# Mutating a nanobody against a methenyltetrahydrofolate cyclohydrolase

The target was a methenyltetrahydrofolate cyclohydrolase from Emiliania huxleyi, possibly a single domain of this folate enzyme. Its site consisted mostly of loops, with some helix and strand, and mixed basic side chains with hydrophobic ones.

Target sequence: TPEAVLQLLQQRGVALAGSHALVIGRSRIVGSPLAAALLAADATVSVAHSRTKGLASLCRSADVIVSCAGYPGLVRGAWVKDGAAVVSVG

Starting nanobody: QVQLVESGGGLVQAGGSLRLSCVVSGSIFNEYPMGWYRQAPGKQRELVAAITDDGGTYYVDSVKGRFTISKDNAKKTVYLQMNSLKPEDTADYFCNLIDLDNPDNQVWGQGTQVTVSS

The two are predicted to dock like this:
């Protein structure tokens, strides 16, 4: 759930306010509500989906990445900047 | 309608190399990430490599360092260079787009068979 993801990020000491948070996946049940919750936590939010261009570049720019698409491991270390938090949902 | 034509498979000895090709029909090439999948006998199809529109790549651990995914936008073709092949790589290989919105609703081509003998 979106609440569980935010709680996990908080427990890991992730500073959401002012961060760039990338949500991969825009489902009505997980991705979209999560994007809204991250925005309410004062993150700058990007939402990637099937028609997104520049997905690897978006990943490299993000401080927080939450993958909600059903492709385990798609987001890899080479795409992720140092210090970024990566969470997979689903 | 998207059509995907895989080619380049064959029989090869362990340690050998093959290069697979996937020609993508239609105007949607380079609008989605592309992936190579494989399906061994009796197993489910699995994603083994992917490439994004801007060149980011992904590999499962079992092929990392041995397989390289690439693309040629002018030819609307996605490639999988497979080096240091192992008998465990024996499978039917398929390409497809990666639909982040609908991962389970895909149409598959015929694939191309790779057999690696020991």
């Amino acid at each position: 759930t979106p609440e569980a993801v935010l709680q996990l990020l908080q427990q890991r000491g992730v500073a959401l306010a002012g961060s760039h948070a990338l949500v991969i996946g825009r489902s009505r049940i997980v991705g979209s509500p999560l994007a809204a919750a991250l925005l309410a936590a004062d993150a700058t939010v990007s939402v990637a989906h099937s028609r997104t261009k520049g997905l690897a570049s978006l990943c490299r720019s993000a401080d927080v990445i939450v993958s909600c698409a059903g492709y385990p491991g798609l987001v890899r270390g080479a795409w992720v900047k140092d210090g970024a938090a990566v969470v997979s949902v689903g | 309608q998207v059509q995907l034509v895989e080619s380049g498979g064959g029989l090869v000895q362990a340690g050998g190399s093959l290069r697979l090709s996937c020609v993508v029909s239609g105007s949607i090439f380079n609008e989605y990430p592309m992936g190579w999948y494989r399906q061994a006998p009796g197993k489910q199809r699995e994603l083994v490599a992917a490439i994004t529109d801007d060149g980011g790549t992904y590999y499962v651990d079992s092929v990392k360092g041995r397989f390289t995914i690439s693309k040629d936008n002018a030819k609307k073709t996605v490639y999988l260079q497979m080096n240091s092949l192992k008998p465990e790589d024996t499978a039917d290989y398929f390409c497809n787009l990666i639909d982040l919105d609908n991962p389970d609703n895909q149409v598959w081509g015929q694939g191309t068979q790779v057999t690696v003998s020991s």

Numbering is sequential along each chain rather than by an antibody scheme, and all mutations were in the nanobody. The structures and outcomes described here were computed, not measured, with each predicted complex judged at its interface.

Initially, CDR1 met the target's S50 and R51, while CDR2 lay along target residues 53–57 and reached G73, R76 and W79. CDR3 spanned the target surface between R26 and Y71.

## Mutant 1

D101N with Q106E was predicted to diminish binding. In CDR3, D101 had formed a salt bridge with target R26 and hydrogen bonds with target S50, while Q106 only grazed target Y71. Asparagine lacks the charge for that bridge, a plausible cost, but the mutant could not be docked reliably.

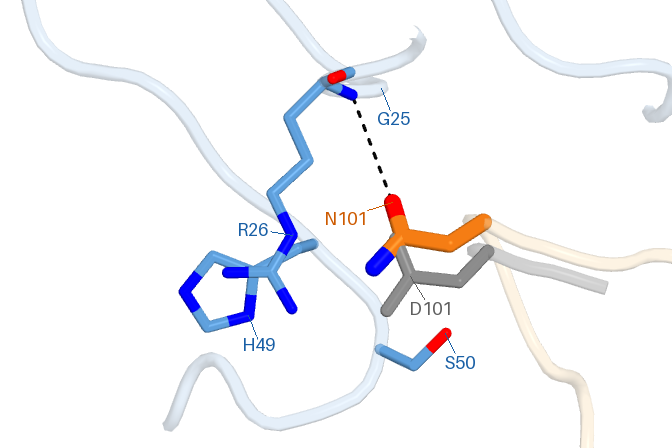
D101N near target R26, H49 and S50, with the old side chain gray, the new one orange and target residues blue. These views use one predicted model apiece and draw its polar contacts as dashes; the description keeps to bonds found in a majority of the models.

## Mutant 2

G56A, T57G, Y58K and P103Q together were expected to hurt. Y58 in CDR2 had rested against the target's G73 and R76, and P103 in CDR3 against its Y71. The new placement was uncertain, though trading an aromatic ring for a positive charge beside an arginine seemed unfavorable.

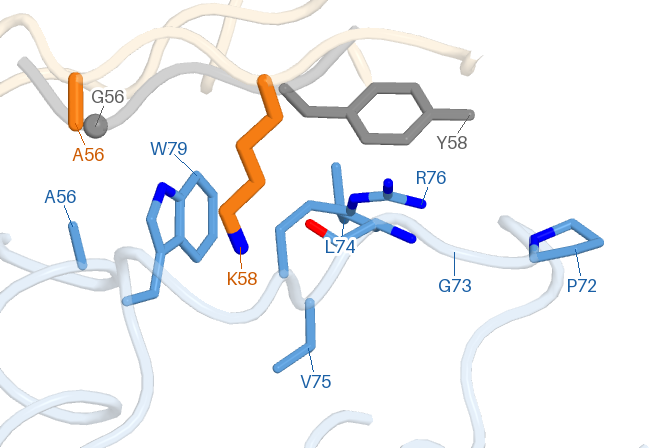
Y58K and G56A, overlaid on the earlier pose, near target A56, G73, R76 and W79.

## Mutant 3

Combining D54L, G56I and Y59D in CDR2 diminished predicted binding. D54 had hydrogen-bonded to the target's A56 backbone and to its S57, which a leucine side chain cannot do. The other two positions had made only glancing contact, and no trustworthy pose emerged to separate their effects.

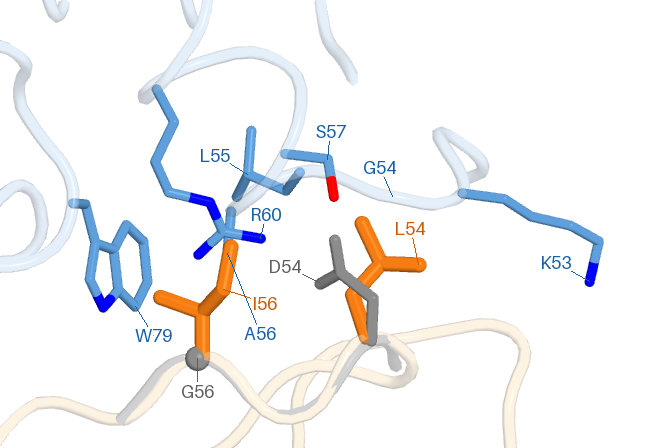
D54L and G56I, overlaid on the earlier pose, near target A56, S57 and W79.

## Mutant 4

E31I, Y32W, D54E and D101G were expected to hurt badly. They removed the carboxylates that had paired with target R51 and R26, enlarged the ring against target S50, and lengthened the acid beside target S57. Giving up both salt bridges may have mattered, although the resulting complex was unresolved.

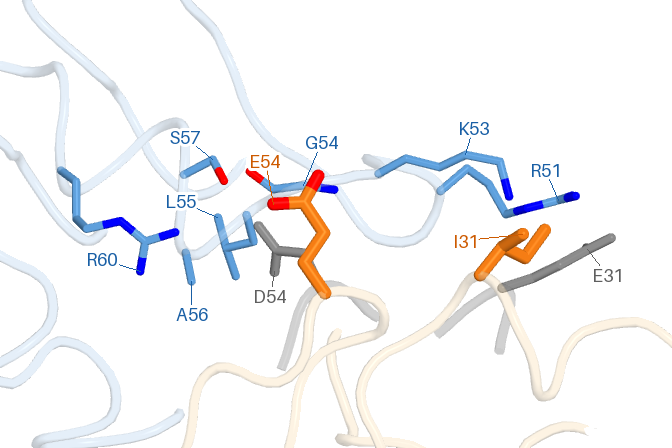
D54E and E31I, overlaid on the earlier pose, near target R51, A56 and S57.

## Mutant 5

Binding was predicted to diminish with A50M and D101T. Methionine added bulk at a CDR2 position that had just brushed target L74, and threonine could not replace the charge facing target R26. Either might have contributed, since the mutant had no dependable pose.

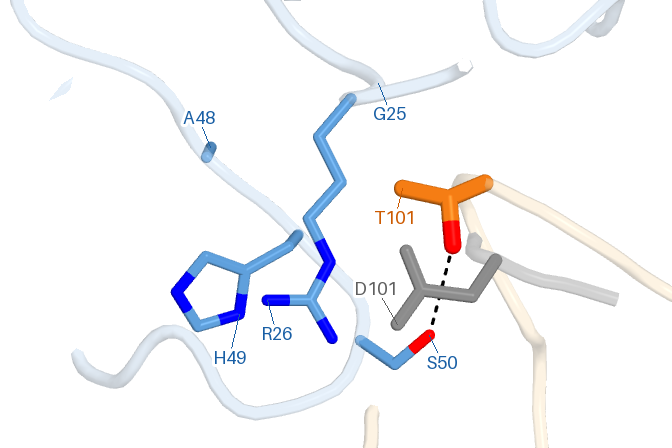
D101T near target R26, H49 and S50.

## Mutant 6

The CDR3 pair I98V and D99T was expected to hurt. I98 had leaned on target Y71, and the backbone of D99 had hydrogen-bonded to it. The shorter valine may have covered that ring less well, but the modelled placement was too doubtful to tell.

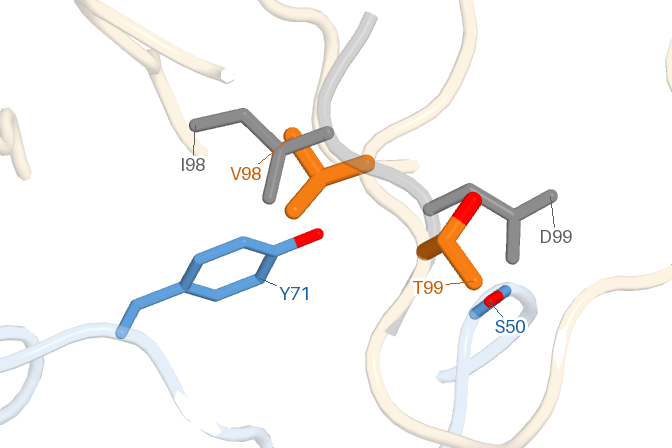
I98V and D99T near target S50 and Y71.

## Mutant 7

Y32F and D53T were predicted to diminish binding. Y32 in CDR1 had touched target S50, while D53 in CDR2 lay against target K53 and hydrogen-bonded to the target's G54 backbone. Losing an acid beside a lysine was one possible cause, unconfirmed by any reliable structure.

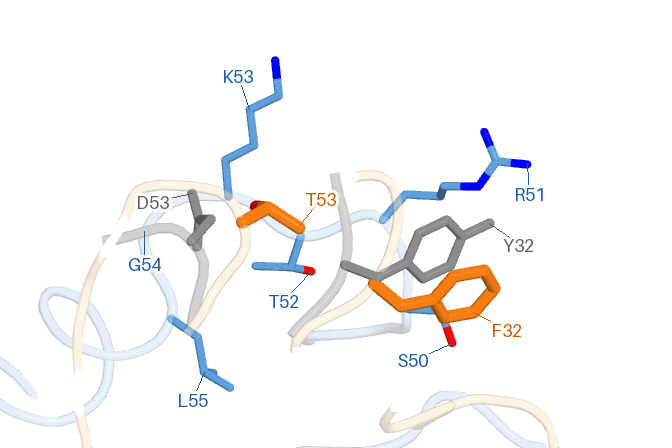
D53T and Y32F near target S50, K53 and G54.

## Mutant 8

With N30Q, L100N and P103M, predicted binding diminished sharply. L100 in CDR3 had nestled among the target's I24, H49, A69 and Y71, a largely hydrophobic patch that would probably suit an amide poorly. N30 had skimmed target K53 and P103 had touched target Y71; the replacements could not be located with certainty.

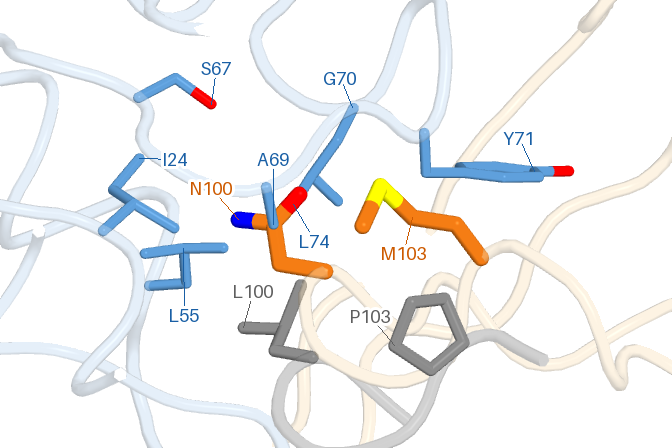
L100N and P103M near target I24, A69 and Y71.

## Mutant 9

Y32D, D53S and D101G were expected to hurt considerably. They stripped away the ring beside target S50 and the acids beside target K53 and R26. No clear binding mode remained, so the loss could not be assigned to any one of the three loops.

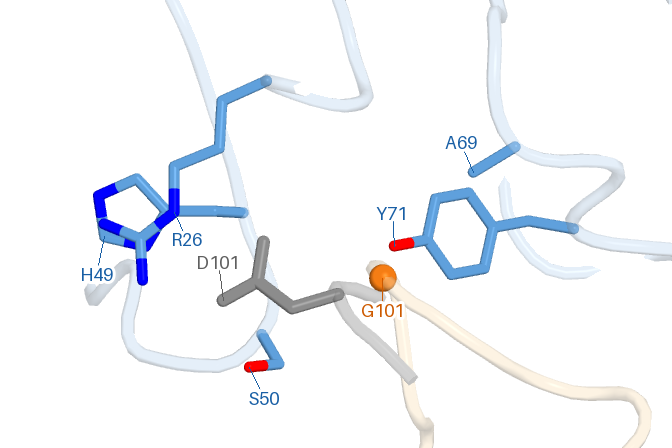
D101G near target R26, H49 and S50.

## Mutant 10

I98L, D99V, L100F and P103L, all in CDR3, were predicted to boost binding, and this became the best design so far. F100 kept the leucine's contacts with target I24, H49 and A69 and added target A48, S50 and L55, though it left target Y71. L103 lay along target R26 and S27, whereas the proline had faced target Y71. That tyrosine retained its contact with binder position 98 and its hydrogen bond to the backbone at 99, and gained the nanobody's framework L47.

The binder's E31 and Y32 now reached target K53. Meanwhile Y32 left target S50, Y58 left target R76, and D101 lost its salt bridge to target R26. Broader hydrophobic packing probably outweighed these losses, but no single mutation could be credited.

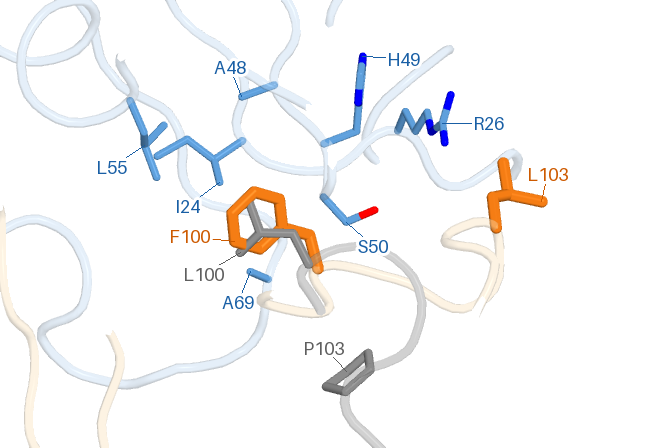
L100F and P103L near target I24, R26, A48, H49 and A69.

## Mutant 11

Adding G56N, Y59T and L97W to that design was expected to hurt. L97 in CDR3 had sat against target R51, where tryptophan may have been a poor fit. G56 had lain at the edge of target A56 and W79, and Y59 had no consistent contact. The mutant's own pose was ambiguous.

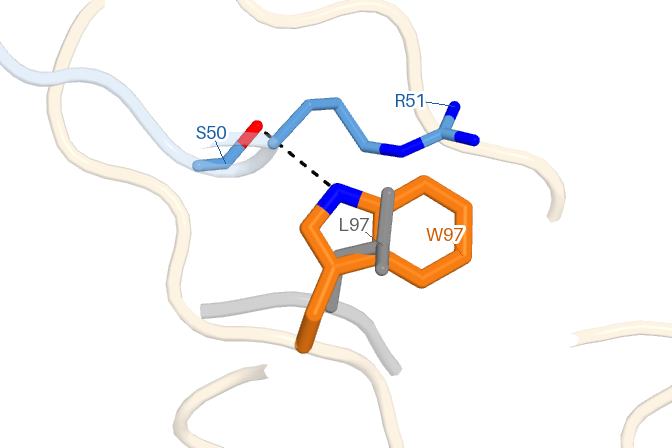
L97W near target S50 and R51.

## Mutant 12

I28D and N102D were expected to help, and both were carried forward. Neither position, in CDR1 and CDR3 respectively, held a steady contact before or after, although the binder's F100 exchanged target L55 for target Y71. The contacts did not really explain the gain; extra negative charge may have complemented this basic site from a distance.

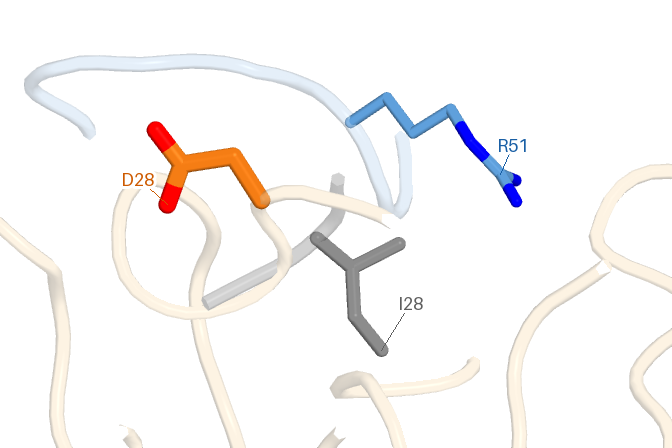
I28D near target R51.

## Mutant 13

Y58N with V99Y was predicted to diminish binding. Y58 had covered the target's P72, G73 and L74 and hydrogen-bonded to the P72 backbone, whereas asparagine made only a hydrogen bond to the target's G73 backbone. Y99 preserved the backbone bond to target Y71.

Elsewhere, the binder's D54 gained a salt bridge to target R60 and F100 reached target L74, but E31 and D53 lost interactions with target K53, and binder T52 left target L55. The missing ring at 58 was a likely contributor.

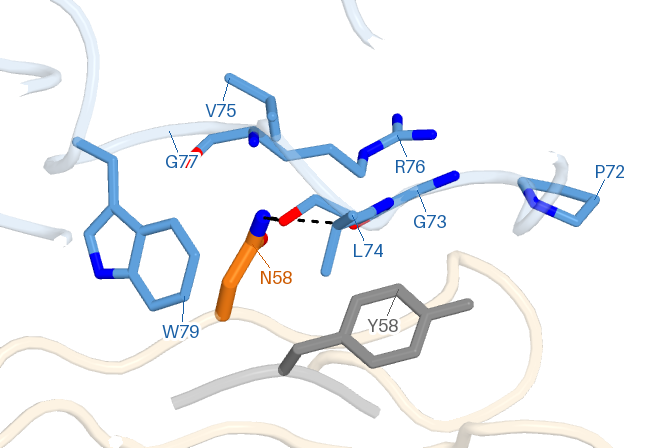
Y58N near target P72, G73 and L74.

## Mutant 14

D53Y, L97R, L98H and D104Y were expected to hurt severely. D53 had adjoined target K53, and D104 in CDR3 now supplied a salt bridge to target R26. The two leucines had packed against target S50, R51 and Y71. Removing two acids while adding an arginine probably opposed the site's charge, though no convincing pose was found.

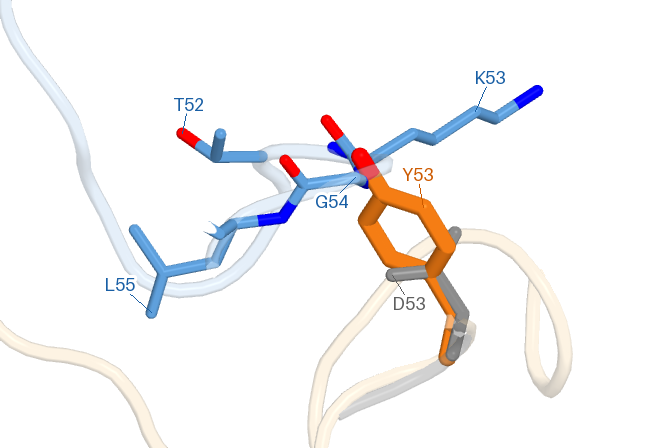
D53Y, overlaid on the earlier pose, near target K53, G54 and L55.

## Mutant 15

P33T, T52A and T57D boosted predicted binding and gave a new best design so far. In CDR2, D57 kept the threonine's backbone hydrogen bond to target R76 and added a salt bridge to it. A52 still touched target W79 but no longer target L55, and T33 in CDR1 remained peripheral.

The binder's D28 now formed a salt bridge with target K53, as E31 gave up its own and gained a backbone hydrogen bond to target G54. Binder D53 lost its packing against that lysine and its bond to target G54. The new ion pairs plausibly helped, but the mutations were never tested separately.

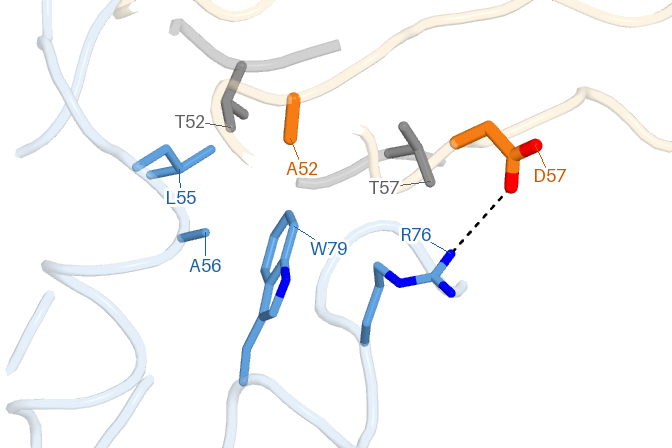
T52A and T57D near target L55, R76 and W79.

## Mutant 16

In CDR1, N30S and Y32L were expected to hurt. Position 30 had no lasting contact either way. Y32 had spanned target R51 and K53, while leucine reached only R51, suggesting that the tyrosine covered these long basic side chains better.

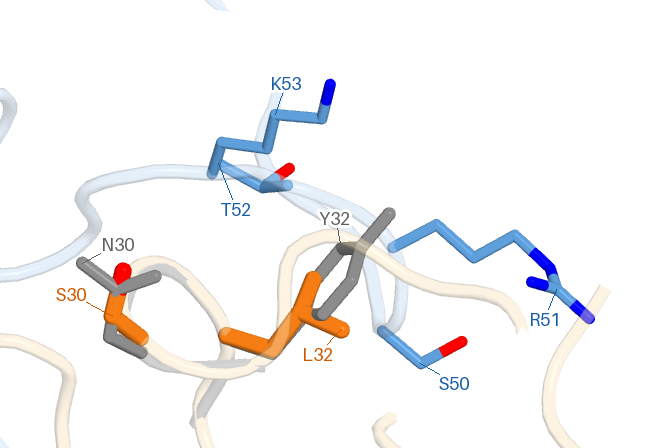
Y32L and N30S near target R51 and K53.

## Mutant 17

Predicted binding diminished greatly with D57E, Y58S and D101W. Despite keeping its charge, E57 lost both interactions with target R76, and S58 merely grazed target G73 where tyrosine had covered target residues 71–74. W101 held on to target R26 but lost the aspartate's contacts with target S27.

The binder's D53, D54 and F100 also lost interactions with target A56, W79 and A48, respectively. The damage therefore seemed spread across CDR2 and CDR3.

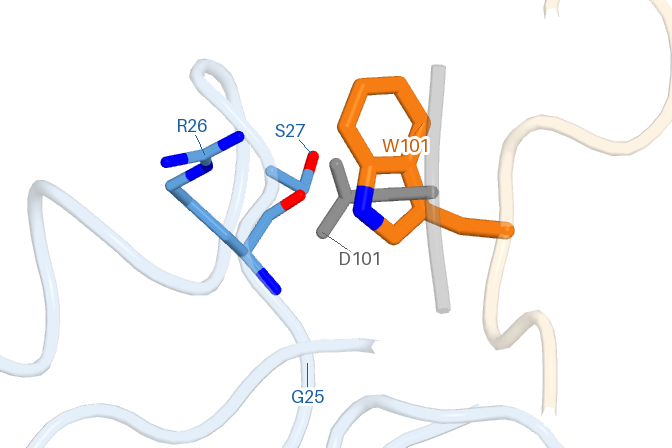
D101W near target G25, R26 and S27.

## Mutant 18

Y32F, L97Q and F100Q were expected to hurt substantially. F100 had filled the patch around target I24, A48, A69 and Y71, while Y32 and L97 had flanked target R51. The pose was unreliable, but as in mutant 8, an amide at 100 probably matched its hydrophobic surroundings badly.

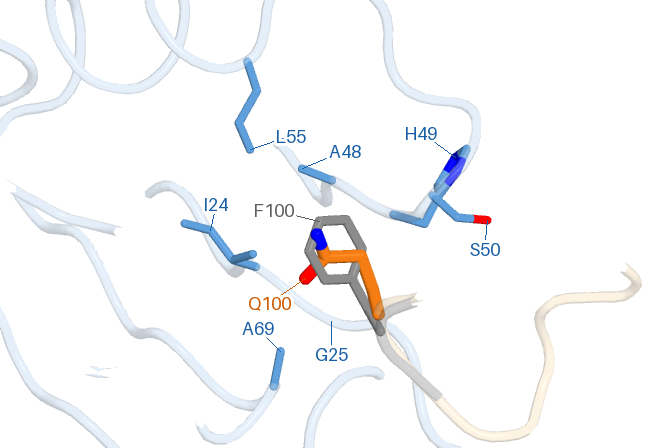
F100Q near target I24, A48, H49 and A69.

## Mutant 19

D53G, L97E and D101Y were predicted to diminish binding markedly. D53 had hydrogen-bonded to the target backbone at L55 and A56, D101 had done so at R26 and S27, and L97 had lain against target S50 and R51. No firm pose was obtained, but an acid near that arginine evidently could not offset the combined changes.

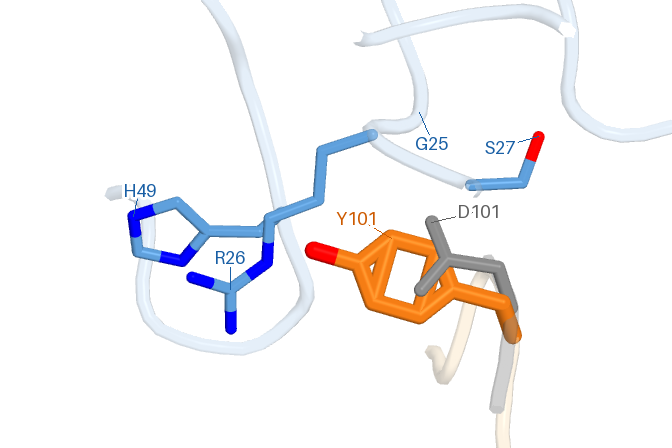
D101Y, overlaid on the earlier pose, near target G25, R26 and S27.

## The final design and what the target favors

Mutant 15 was the best overall, carrying I28D, P33T, T52A, T57D, I98L, D99V, L100F, N102D and P103L. Its predicted binding was far better than that of the starting nanobody, with moderate confidence in the modelled interface.

Final sequence: QVQLVESGGGLVQAGGSLRLSCVVSGSDFNEYTMGWYRQAPGKQRELVAAIADDGGDYYVDSVKGRFTISKDNAKKTVYLQMNSLKPEDTADYFCNLLVFDDLDNQVWGQGTQVTVSS

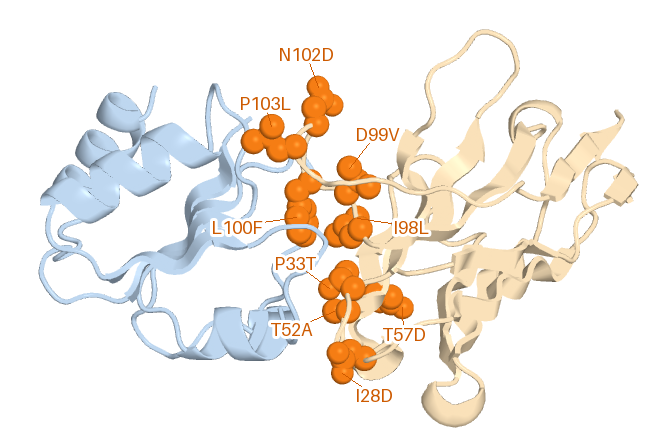
The final complex, with the target pale blue, the nanobody pale orange and side chains differing from the start as orange spheres.

Because mutations always came in groups, preferences at individual positions remain inferences. The predictions favored a hydrophobic CDR3, with F100 in the target's I24, A48 and A69 patch, L98 against target Y71 and L74, L97 against target R51, and L103 along target residues 26–28. Binder tyrosines at 32 and 58 supplied broad contact with target R51 and K53 and with target residues 71–74, respectively.

Around this core, the predictions favored aspartates. The binder's D28, D54, D57 and D104 paired with the target's K53, R60, R76 and R26, respectively, while binder D53 and D101 hydrogen-bonded to target backbone. They disfavored combinations that put an amide at binder position 100, replaced L97 or either tyrosine, enlarged G56, removed the aspartates at 53, 54, 101 or 104, or lengthened D54 or D57 to glutamate.